The target is tRNA pseudouridine synthase A 2 from Bacillus anthracis.

Target sequence: MNNYKLTIQYDGARFKGWQRLGNNDNTIQGKIESVISEMVGKETEIIGCSRTDAGVHALNQVANFQSDEKLVEHKVKKYLNQYLPNDISITNVEEVHDRFHARYNSKAKTYLYKIWNEEHTNPFMRKYSMHVNKKLNVKSMKEAAKHLVGSHDFTAFSNAKSKKKSMVREVYSLEVMEEAGFVQIRVSGNGFLHNMVRKIVGALIEVGLGQLAAEAIPQILEAKQRNQINCLAEASGLYLENVEF

Starting minibinder sequence: MSAEKIDRLMNKIKKAMEEAAEDGIPRVVYFNGYPLVIPPDLTEEQAKAANELISEGLNEKDLEKKKELLEELLELFDDDFGGEMIDALLADE

Co-folded model of the target and the binder:
Amino acid sequence: MNNYKLTIQYDGARFKGWQRLGNNDNTIQGKIESVISEMVGKETEIIGCSRTDAGVHALNQVANFQSDEKLVEHKVKKYLNQYLPNDISITNVEEVHDRFHARYNSKAKTYLYKIWNEEHTNPFMRKYSMHVNKKLNVKSMKEAAKHLVGSHDFTAFSNAKSKKKSMVREVYSLEVMEEAGFVQIRVSGNGFLHNMVRKIVGALIEVGLGQLAAEAIPQILEAKQRNQINCLAEASGLYLENVEF
Amino acid sequence: MSAEKIDRLMNKIKKAMEEAAEDGIPRVVYFNGYPLVIPPDLTEEQAKAANELISEGLNEKDLEKKKELLEELLELFDDDFGGEMIDALLADE
């Protein structure tokens, strides 16, 4: 079996997310699998590193698929980009070890969140950012972010229902930056619970608005109450920026 | 039909867990287009939790409780899994 790694960029706005579910074919996975299957002449499934929600974007999603045939990498890239819709782009195709697994072998994921932070709207970024029309206190957000770095029980930042699942994850870095009317949040970690990144961003926005004290973050983490963070940042601002192996 | 689909999926997961542990190779359980990754290096606690949920699920006769057990099982393996996905996962092709 020959194994190929795809690096994928997509605008998620029109899709029901990454994961094909039942009869819903309007997903990133579904579109890519359809084109690959036609290229190879047989049903071919792909495995993505991260399953991004509806409306979430990716700058560098990674997936892999296996083929009985030896394929030519630049021809695969050309074929896929010719037939995929304009909001999905294959930026790299690479033959990899037959045991490479885009999901199991990932060691770190980095997400970027974009907030337009001006009173007026940004028409060109309305689908690619979250609009917050009150000035965010970035200094307070940076203080709150420091409490979230490291290994913690993230129950407060998760929708997961299982009591048997470990909720401990490691956040390697969490940065808050300002540029050109945007506030951007970049988070890297070993893995993220369902909705965890968007809940982290939601909490940081509340801190930036003065609605939550930065010093309350350690108490929220320690309380371990499911769904304690109710503010779920919009999908439109979230990008899967990078995956490390 | 849904109860039978849940039983089939739980049995596929159990088999994949056993095979992955035996040879050290991760397995992928495909079900209705959903790829569940089964790692070969589950901790004793993780393996026990999964086996308990499978055993309970296979013995459960109430369809809604059976679905809840499946949701818990999938959450053990998949951080991106949400409970709203259950009905779509069990839908007929």
């Amino acid at each position: 079996m020959n194994n190929y790694k795809l690096t994928i960029q997509y605008d998620g706005a029109r899709f029901k997310g990454w994961q094909r579910l039942g009869n819903n074919d309007n997903t990133i996975q579904g579109k890519i699998e359809s084109v690959i299957s036609e290229m190879v002449g047989k049903e071919t499934e792909i495995i993505g590193c991260s399953r991004t929600d509806a409306g979430v974007h990716a700058l560098n999603q990674v997936a892999n698929f296996q083929s009985d045939e030896k394929l030519v990498e630049h021809k695969v890239k050309k074929y896929l980009n010719q037939y995929l819709p304009n909001d999905i782009s294959i930026t790299n195709v690479e033959e990899v070890h037959d045991r490479f697994h885009a999901r199991y072998n990932s060691k770190a994921k980095t997400y970027l969140y974009k907030i337009w932070n001006e009173e007026h709207t940004n028409p060109f970024m309305r689908k690619y950012s979250m609009h917050v029309n009150k000035k965010l206190n970035v200094k307070s957000m940076k203080e709150a972010a420091k409490h979230l770095v490291g290994s913690h029980d993230f129950t407060a930042f998760s929708n997961a229902k299982s009591k048997k699942k470990s909720m401990v994850r490691e956040v390697y870095s969490l940065e808050v930056m300002e540029e050109a009317g945007f506030v951007q949040i970049r988070v890297s970690g070993n893995g993220f619970l369902h909705n965890m990144v968007r809940k982290i961003v939601g909490a940081l926005i509340e801190v930036g608005l003065g609605q939550l004290a930065a010093e309350a973050i350690p108490q929220i983490l320690e309380a371990k109450q499911r769904n304690q963070i109710n503010c779920l940042a919009e999908a439109s601002g979230l990008y899967l920026e990078n995956v490390e192996f | 039909m849904s109860a039978e689909k849940i039983d089939r999926l739980m049995n596929k997961i159990k088999k994949a867990m056993e095979e992955a542990a035996e040879d050290g190779i991760p397995r992928v359980v495909y079900f209705n287009g959903y790829p569940l990754v089964i790692p070969p290096d589950l901790t004793e606690e993780q393996a026990k939790a999964a086996n308990e949920l499978i055993s309970e699920g296979l013995n459960e006769k109430d369809l809604e409780k059976k679905k809840e057990l499946l949701e818990e099982l999938l959450e053990l393996f998949d951080d991106d899994f949400g409970g709203e996905m259950i009905d779509a996962l069990l839908a007929d092709e």

All structures and outcomes described here are computed predictions, with no affinity measurements behind them.

## Design 1: Tyr30→Phe and Ala88→Leu

Swapping the binder's Tyr30→Phe and Ala88→Leu was predicted to be neutral. In the first strand, Tyr30 had rested against the target's Glu45, and Phe30 touched both that residue and Ile47. Leu88, in the fourth helix, met the target's Leu21 just as alanine had. The extra nonpolar surface brought no apparent net benefit, so the starting design remained the parent sequence.

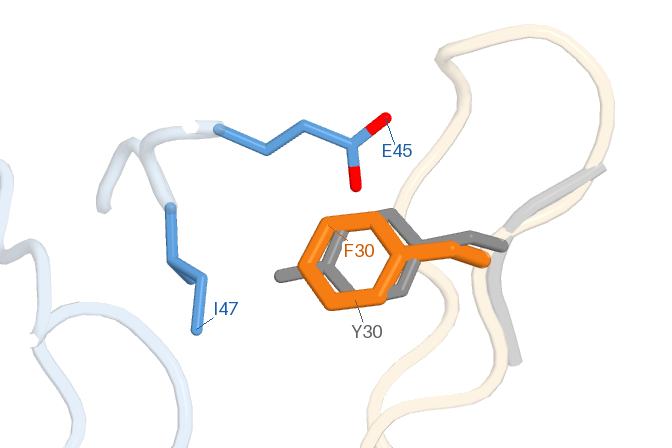
Tyr30→Phe near the target's Glu45 and Ile47, with the old side chain gray, the new one orange and target residues blue. These views use one predicted model apiece and draw its polar contacts as dashes; some don't hold up in repeat predictions, and the text doesn't count them.

## Design 2: Asn32→Arg and Tyr34→Leu

Together, Asn32→Arg and Tyr34→Leu were predicted to be beneficial. Loop residue 32 only grazed the target's Arg20 and Gly22, whether asparagine or arginine. In the second strand, Leu34 lay against the target's Gln19 and Arg51, as tyrosine had. The binder's Leu89 newly reached the target's Leu21, but such similar contacts do little to explain the gain. Both swaps entered the parent sequence.

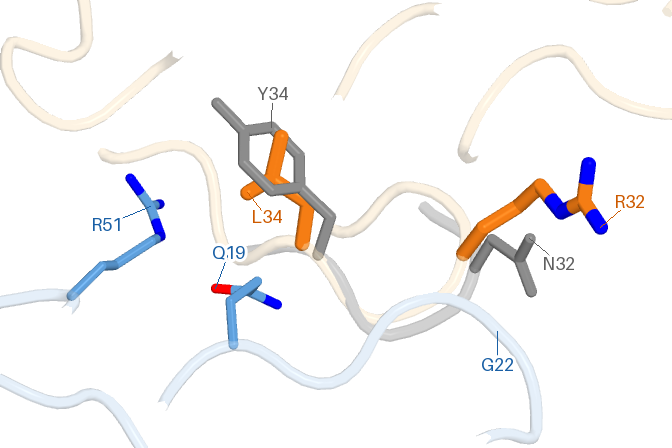
Tyr34→Leu and Asn32→Arg beside the target's Gln19, Gly22 and Arg51.

## Design 3: Pro35→Leu and Glu72→His

The prediction for Pro35→Leu with Glu72→His was deleterious. Leu35 kept proline's backbone hydrogen bond to the target's Arg51. In the third helix, His72 leaned on the target's Lys161 and Ser162, where glutamate had only brushed Ser162. Although the binder's Tyr30 gained a hydrogen bond to the target's Arg20, its Leu34 lost touch with Gln19 and its Glu75 stopped packing against Ser162. Those losses may have outweighed the gains, and the pair was dropped.

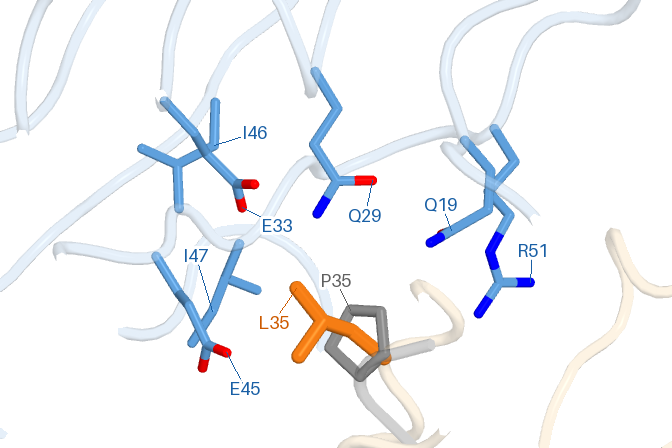
Pro35→Leu amid target residues including Gln19, Ile47 and Arg51.

## Design 4: Asp41→Asn and Asp80→Lys

Combining Asp41→Asn with Asp80→Lys was predicted to be strongly deleterious. In the parent sequence, these loop residues had each formed a hydrogen bond and packed against the target: Asp41 with Tyr104, and Asp80 with Arg51 through its backbone. The variant could not be placed reliably on the target, so its contacts are unknown. A lysine facing Arg51 could plausibly cause charge repulsion, though the loss of Asp41 may also have mattered. Both aspartates stayed.

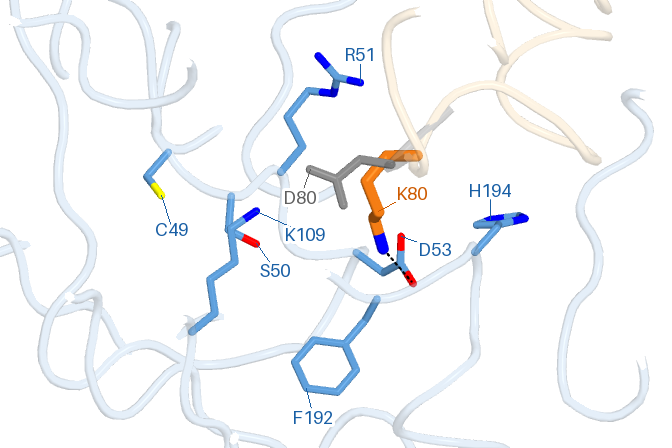
Asp80→Lys near target residues including Arg51, Asp53, Lys109 and His194.

## Design 5: Leu34→Thr and Leu76→Glu

Leu34→Thr and Leu76→Glu made a design predicted to be deleterious. Thr34 added a hydrogen bond to the target's Gln19 but gave up leucine's contact with Arg51, which the binder's Phe81 and Met85 now touched. In the third helix, Glu76 preserved leucine's packing on the target's Lys164 and Lys165 and added hydrogen bonds to Ser162 and the Lys165 backbone. Polar groups must shed water to enter an interface, and these bonds may not have repaid that cost. The leucines were retained.

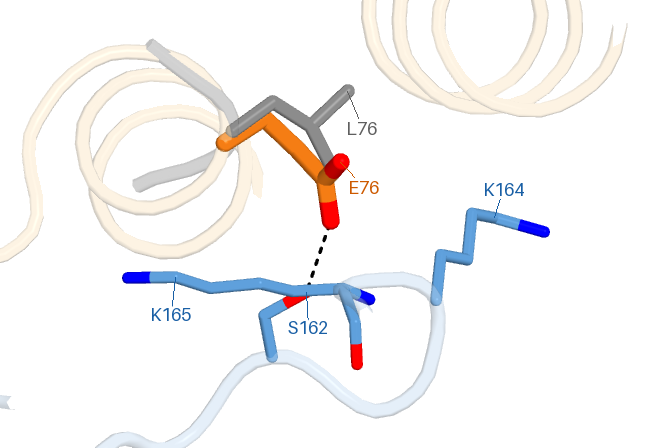
Leu76→Glu beside the target's Ser162, Lys164 and Lys165.

## Design 6: Tyr30→Arg

On its own, Tyr30→Arg was predicted to be beneficial. Arginine kept tyrosine's packing against the target's Glu45 and added a salt bridge to it. Elsewhere, the binder's Ile25 reached the target's Arg99, and its Arg32 settled against Gly22. Charge pairing is the likeliest explanation, since neither tyrosine nor the phenylalanine tried earlier could offer it. Arg30 joined the parent sequence.

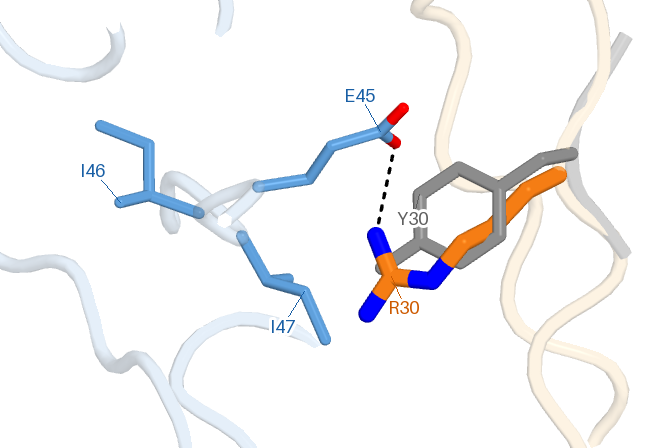
Tyr30→Arg next to the target's Glu45, Ile46 and Ile47.

## Design 7: Gly83→Glu and Met85→Ile

A neutral result was predicted for Gly83→Glu with Met85→Ile, both in the fourth helix. Gly83 had skimmed the target's His194, while Glu83 found no lasting partner. Ile85 took over methionine's contacts with the target's Gln19 and Leu21. Small changes elsewhere may have cancelled out: the binder's Asp78, for example, gained a backbone hydrogen bond to the target's Lys165, while its Pro35 left Ile47. The parent sequence was unchanged.

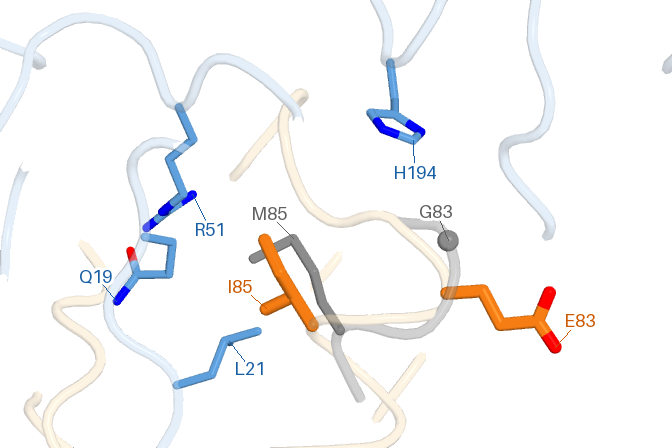
Met85→Ile and Gly83→Glu with the target's Gln19, Leu21, Arg51 and His194.

## Design 8: Pro40→Ile

The single swap Pro40→Ile was predicted to be deleterious. Proline had nestled against the target's Tyr104, which isoleucine hardly reached. The binder's Pro35 also lost its backbone hydrogen bond to the target's Arg51, and its Glu84 came close to the similarly charged Asp53. Proline restricts the backbone, so it may have held this loop in a useful shape. It was kept.

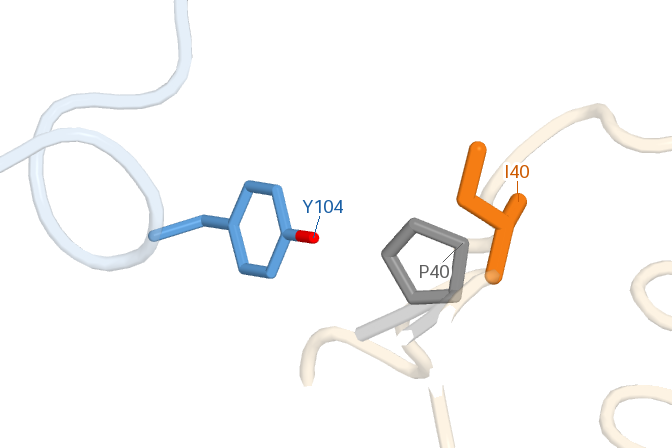
Pro40→Ile beside the target's Tyr104.

## Design 9: Pro26→Leu and Val28→Thr

Pro26→Leu paired with Val28→Thr was predicted to be beneficial. Loop residue Leu26 covered the target's His101 and Tyr104, as proline had. In the first strand, Thr28 exchanged valine's contact with the target's Ile47 for a hydrogen bond to His101. Packing by the binder's Ile25 and Arg30 receded, and the Pro35 backbone bond disappeared. Threonine offers a hydroxyl in a side chain of valine's size, which may suit the histidine, but the two swaps' effects could not be separated. Both were carried forward.

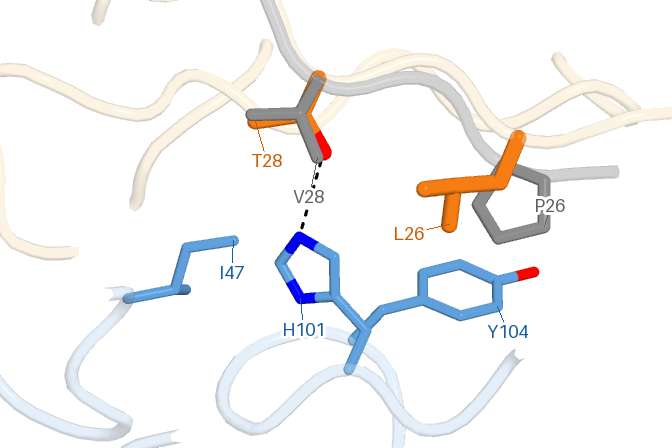
Pro26→Leu and Val28→Thr facing the target's Ile47, His101 and Tyr104.

## Design 10: Thr28→Ile and Met85→Asp

With Thr28→Ile and Met85→Asp, the predicted effect was deleterious. Ile28 touched the target's Ile47 but could not hydrogen bond to His101. Asp85 stayed against the target's Leu21 and formed a salt bridge with Arg51, while losing methionine's contact with Gln19. Either the missing hydroxyl or a charge placed beside leucine could have been costly. Neither swap was adopted.

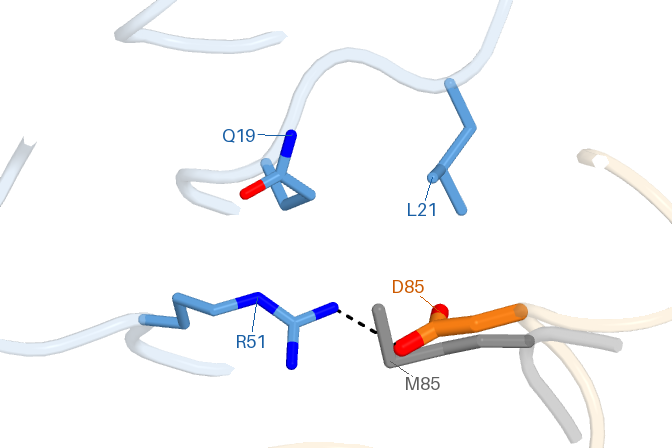
Met85→Asp among the target's Gln19, Leu21 and Arg51.

## Design 11: Arg32→His and Gly33→Gln

The adjacent swaps Arg32→His and Gly33→Gln were predicted to be strongly deleterious. Arg32 had packed on the target's Gly22 and shared a backbone hydrogen bond with it, whereas His32 had no stable contact. Gln33 reached the target's Arg20 and Gly22 and kept glycine's backbone bond to Gln19, but lost the one to Gln29. Hydrogen bonds from the binder's Thr28 to His101 and Glu93 to Asn23 also vanished. The loop may depend on glycine's small size and flexibility, although histidine could share the blame. The parent sequence stood.

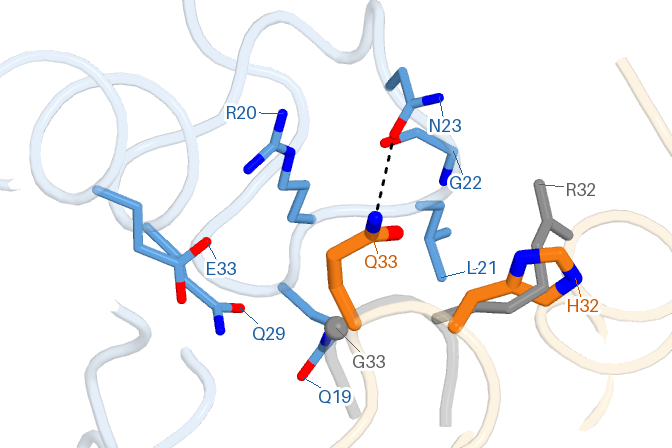
Gly33→Gln and Arg32→His near target residues including Gln19, Arg20, Gly22 and Gln29.

## Design 12: Leu26→Pro and Arg32→Asn

Restoring two starting residues, through Leu26→Pro and Arg32→Asn, was predicted to be deleterious. Pro26 touched the target's Tyr104 but lacked leucine's contact with His101. Asn32 kept the backbone bond to the target's Gly22 and replaced arginine's packing there with further hydrogen bonding. Added contacts from the binder's Leu34, Pro35 and Val37 apparently did not compensate. At least one of the larger side chains seemed useful, and both remained.

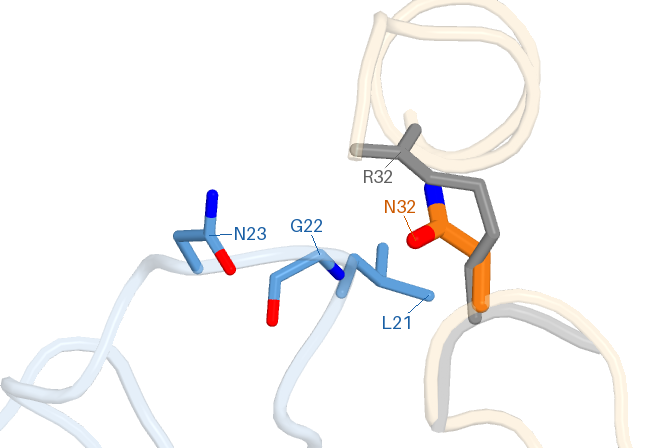
Arg32→Asn beside the target's Leu21, Gly22 and Asn23.

## Design 13: Arg32→Gln and Ala49→Trp

Arg32→Gln alongside Ala49→Trp was predicted to be deleterious. Gln32 reproduced arginine's contacts with the target's Gly22. In the second helix, Trp49 met the target's Lys164 as alanine had, but the binder's Leu53 and Leu76 both lost that lysine, and Leu76 also lost Lys165. The bulky ring may have crowded out its neighbours. The pair was discarded.

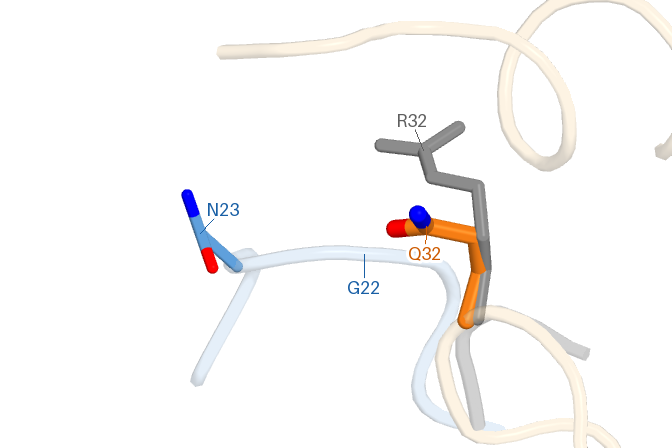
Arg32→Gln next to the target's Gly22 and Asn23.

## Design 14: Arg30→Gln and Leu34→Tyr

For Arg30→Gln with Leu34→Tyr, the prediction was deleterious. Uncharged Gln30 gave up the salt bridge to the target's Glu45 and only grazed it and Ile47. Tyr34 added the target's Arg51 to leucine's contact with Gln19, while the binder's Met85 lost Gln19. The result fit the earlier benefit of a positive charge at position 30, though tyrosine may have contributed. The parent sequence was retained.

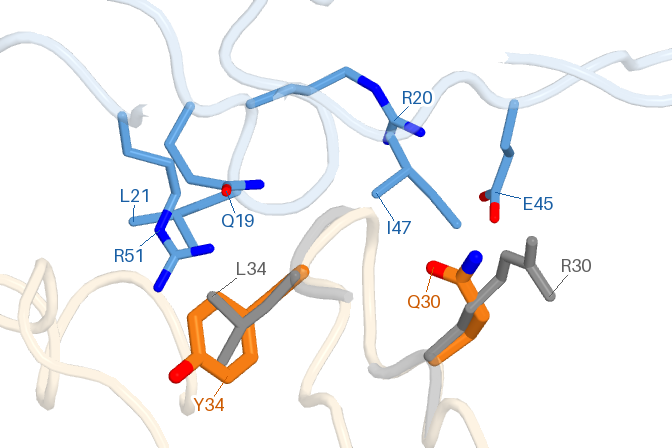
Leu34→Tyr and Arg30→Gln with target residues including Gln19, Glu45, Ile47 and Arg51.

## Design 15: Val37→Ile and Glu72→Asp

The conservative swaps Val37→Ile and Glu72→Asp were predicted to be deleterious. In the second strand, Ile37 extended valine's packing on the target's Arg103 and Tyr104 to His101. Asp72 touched the target's Ser162 as glutamate had. However, the binder's Thr28 lost its hydrogen bond to His101, and its Asp80 lost a salt bridge to Arg103. The extra methyl group may have disturbed this patch. Neither swap was kept.

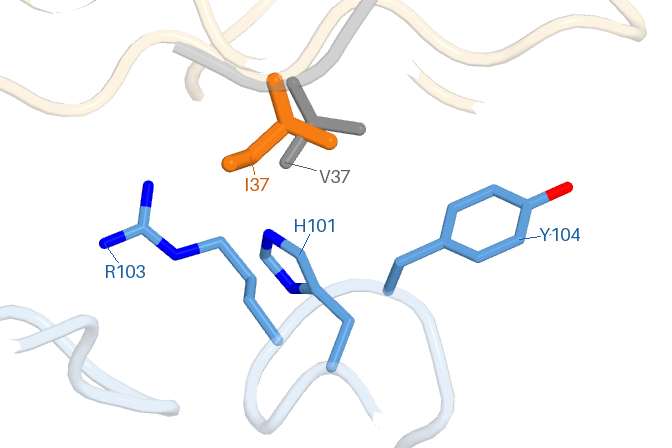
Val37→Ile against the target's His101, Arg103 and Tyr104.

## What the predictions favor

The best was design 9, carrying Pro26→Leu, Val28→Thr, Tyr30→Arg, Asn32→Arg and Tyr34→Leu. It was predicted to bind far better than the starting design, with a confidently modelled interface.

Final sequence: MSAEKIDRLMNKIKKAMEEAAEDGILRTVRFRGLPLVIPPDLTEEQAKAANELISEGLNEKDLEKKKELLEELLELFDDDFGGEMIDALLADE

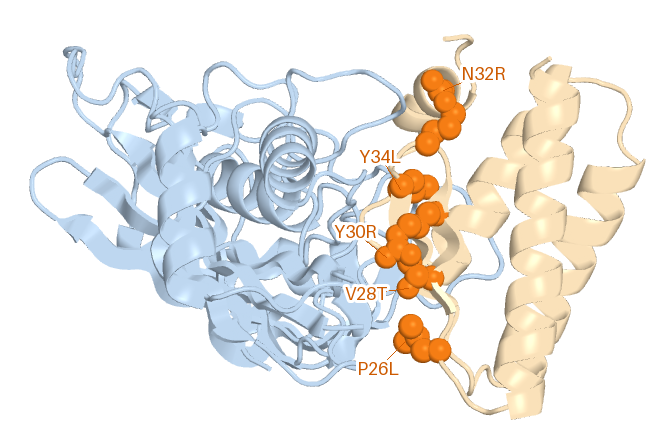
The final complex, with the target pale blue, the binder pale orange and side chains that differ from the start as orange spheres.

The predictions favor matching the target's charges. A positive residue at binder position 30 suits the target's Glu45, the only gain traced to a single swap. The binder's Asp78, Asp79 and Asp80 pair with a basic patch formed by the target's Arg51, Arg103, Lys165 and Arg169, while its Glu52 pairs with Lys164 and its Glu75 hydrogen bonds to the nearby backbone.

Around the target's His101 and Tyr104, the favored binder has leucine at 26, a small hydroxyl side chain at 28, valine at 37 and prolines at 39 and 40. Near the target's Gln19, Leu21 and Gly22, it has Arg32, Gly33, Leu34 and a nonpolar residue at 85. Its small Ala49 leaves room for Leu53 and Leu76 to pack along the target's Lys164. Most of these preferences rest on paired swaps and remain tentative.

The predictions argue against replacing Pro40 with isoleucine and, less directly, against a positive charge at 80, bulk at 33 or 49, and polar substitutes for the leucines at 34 and 76. New contacts often brought no predicted benefit, especially when established ones were lost elsewhere.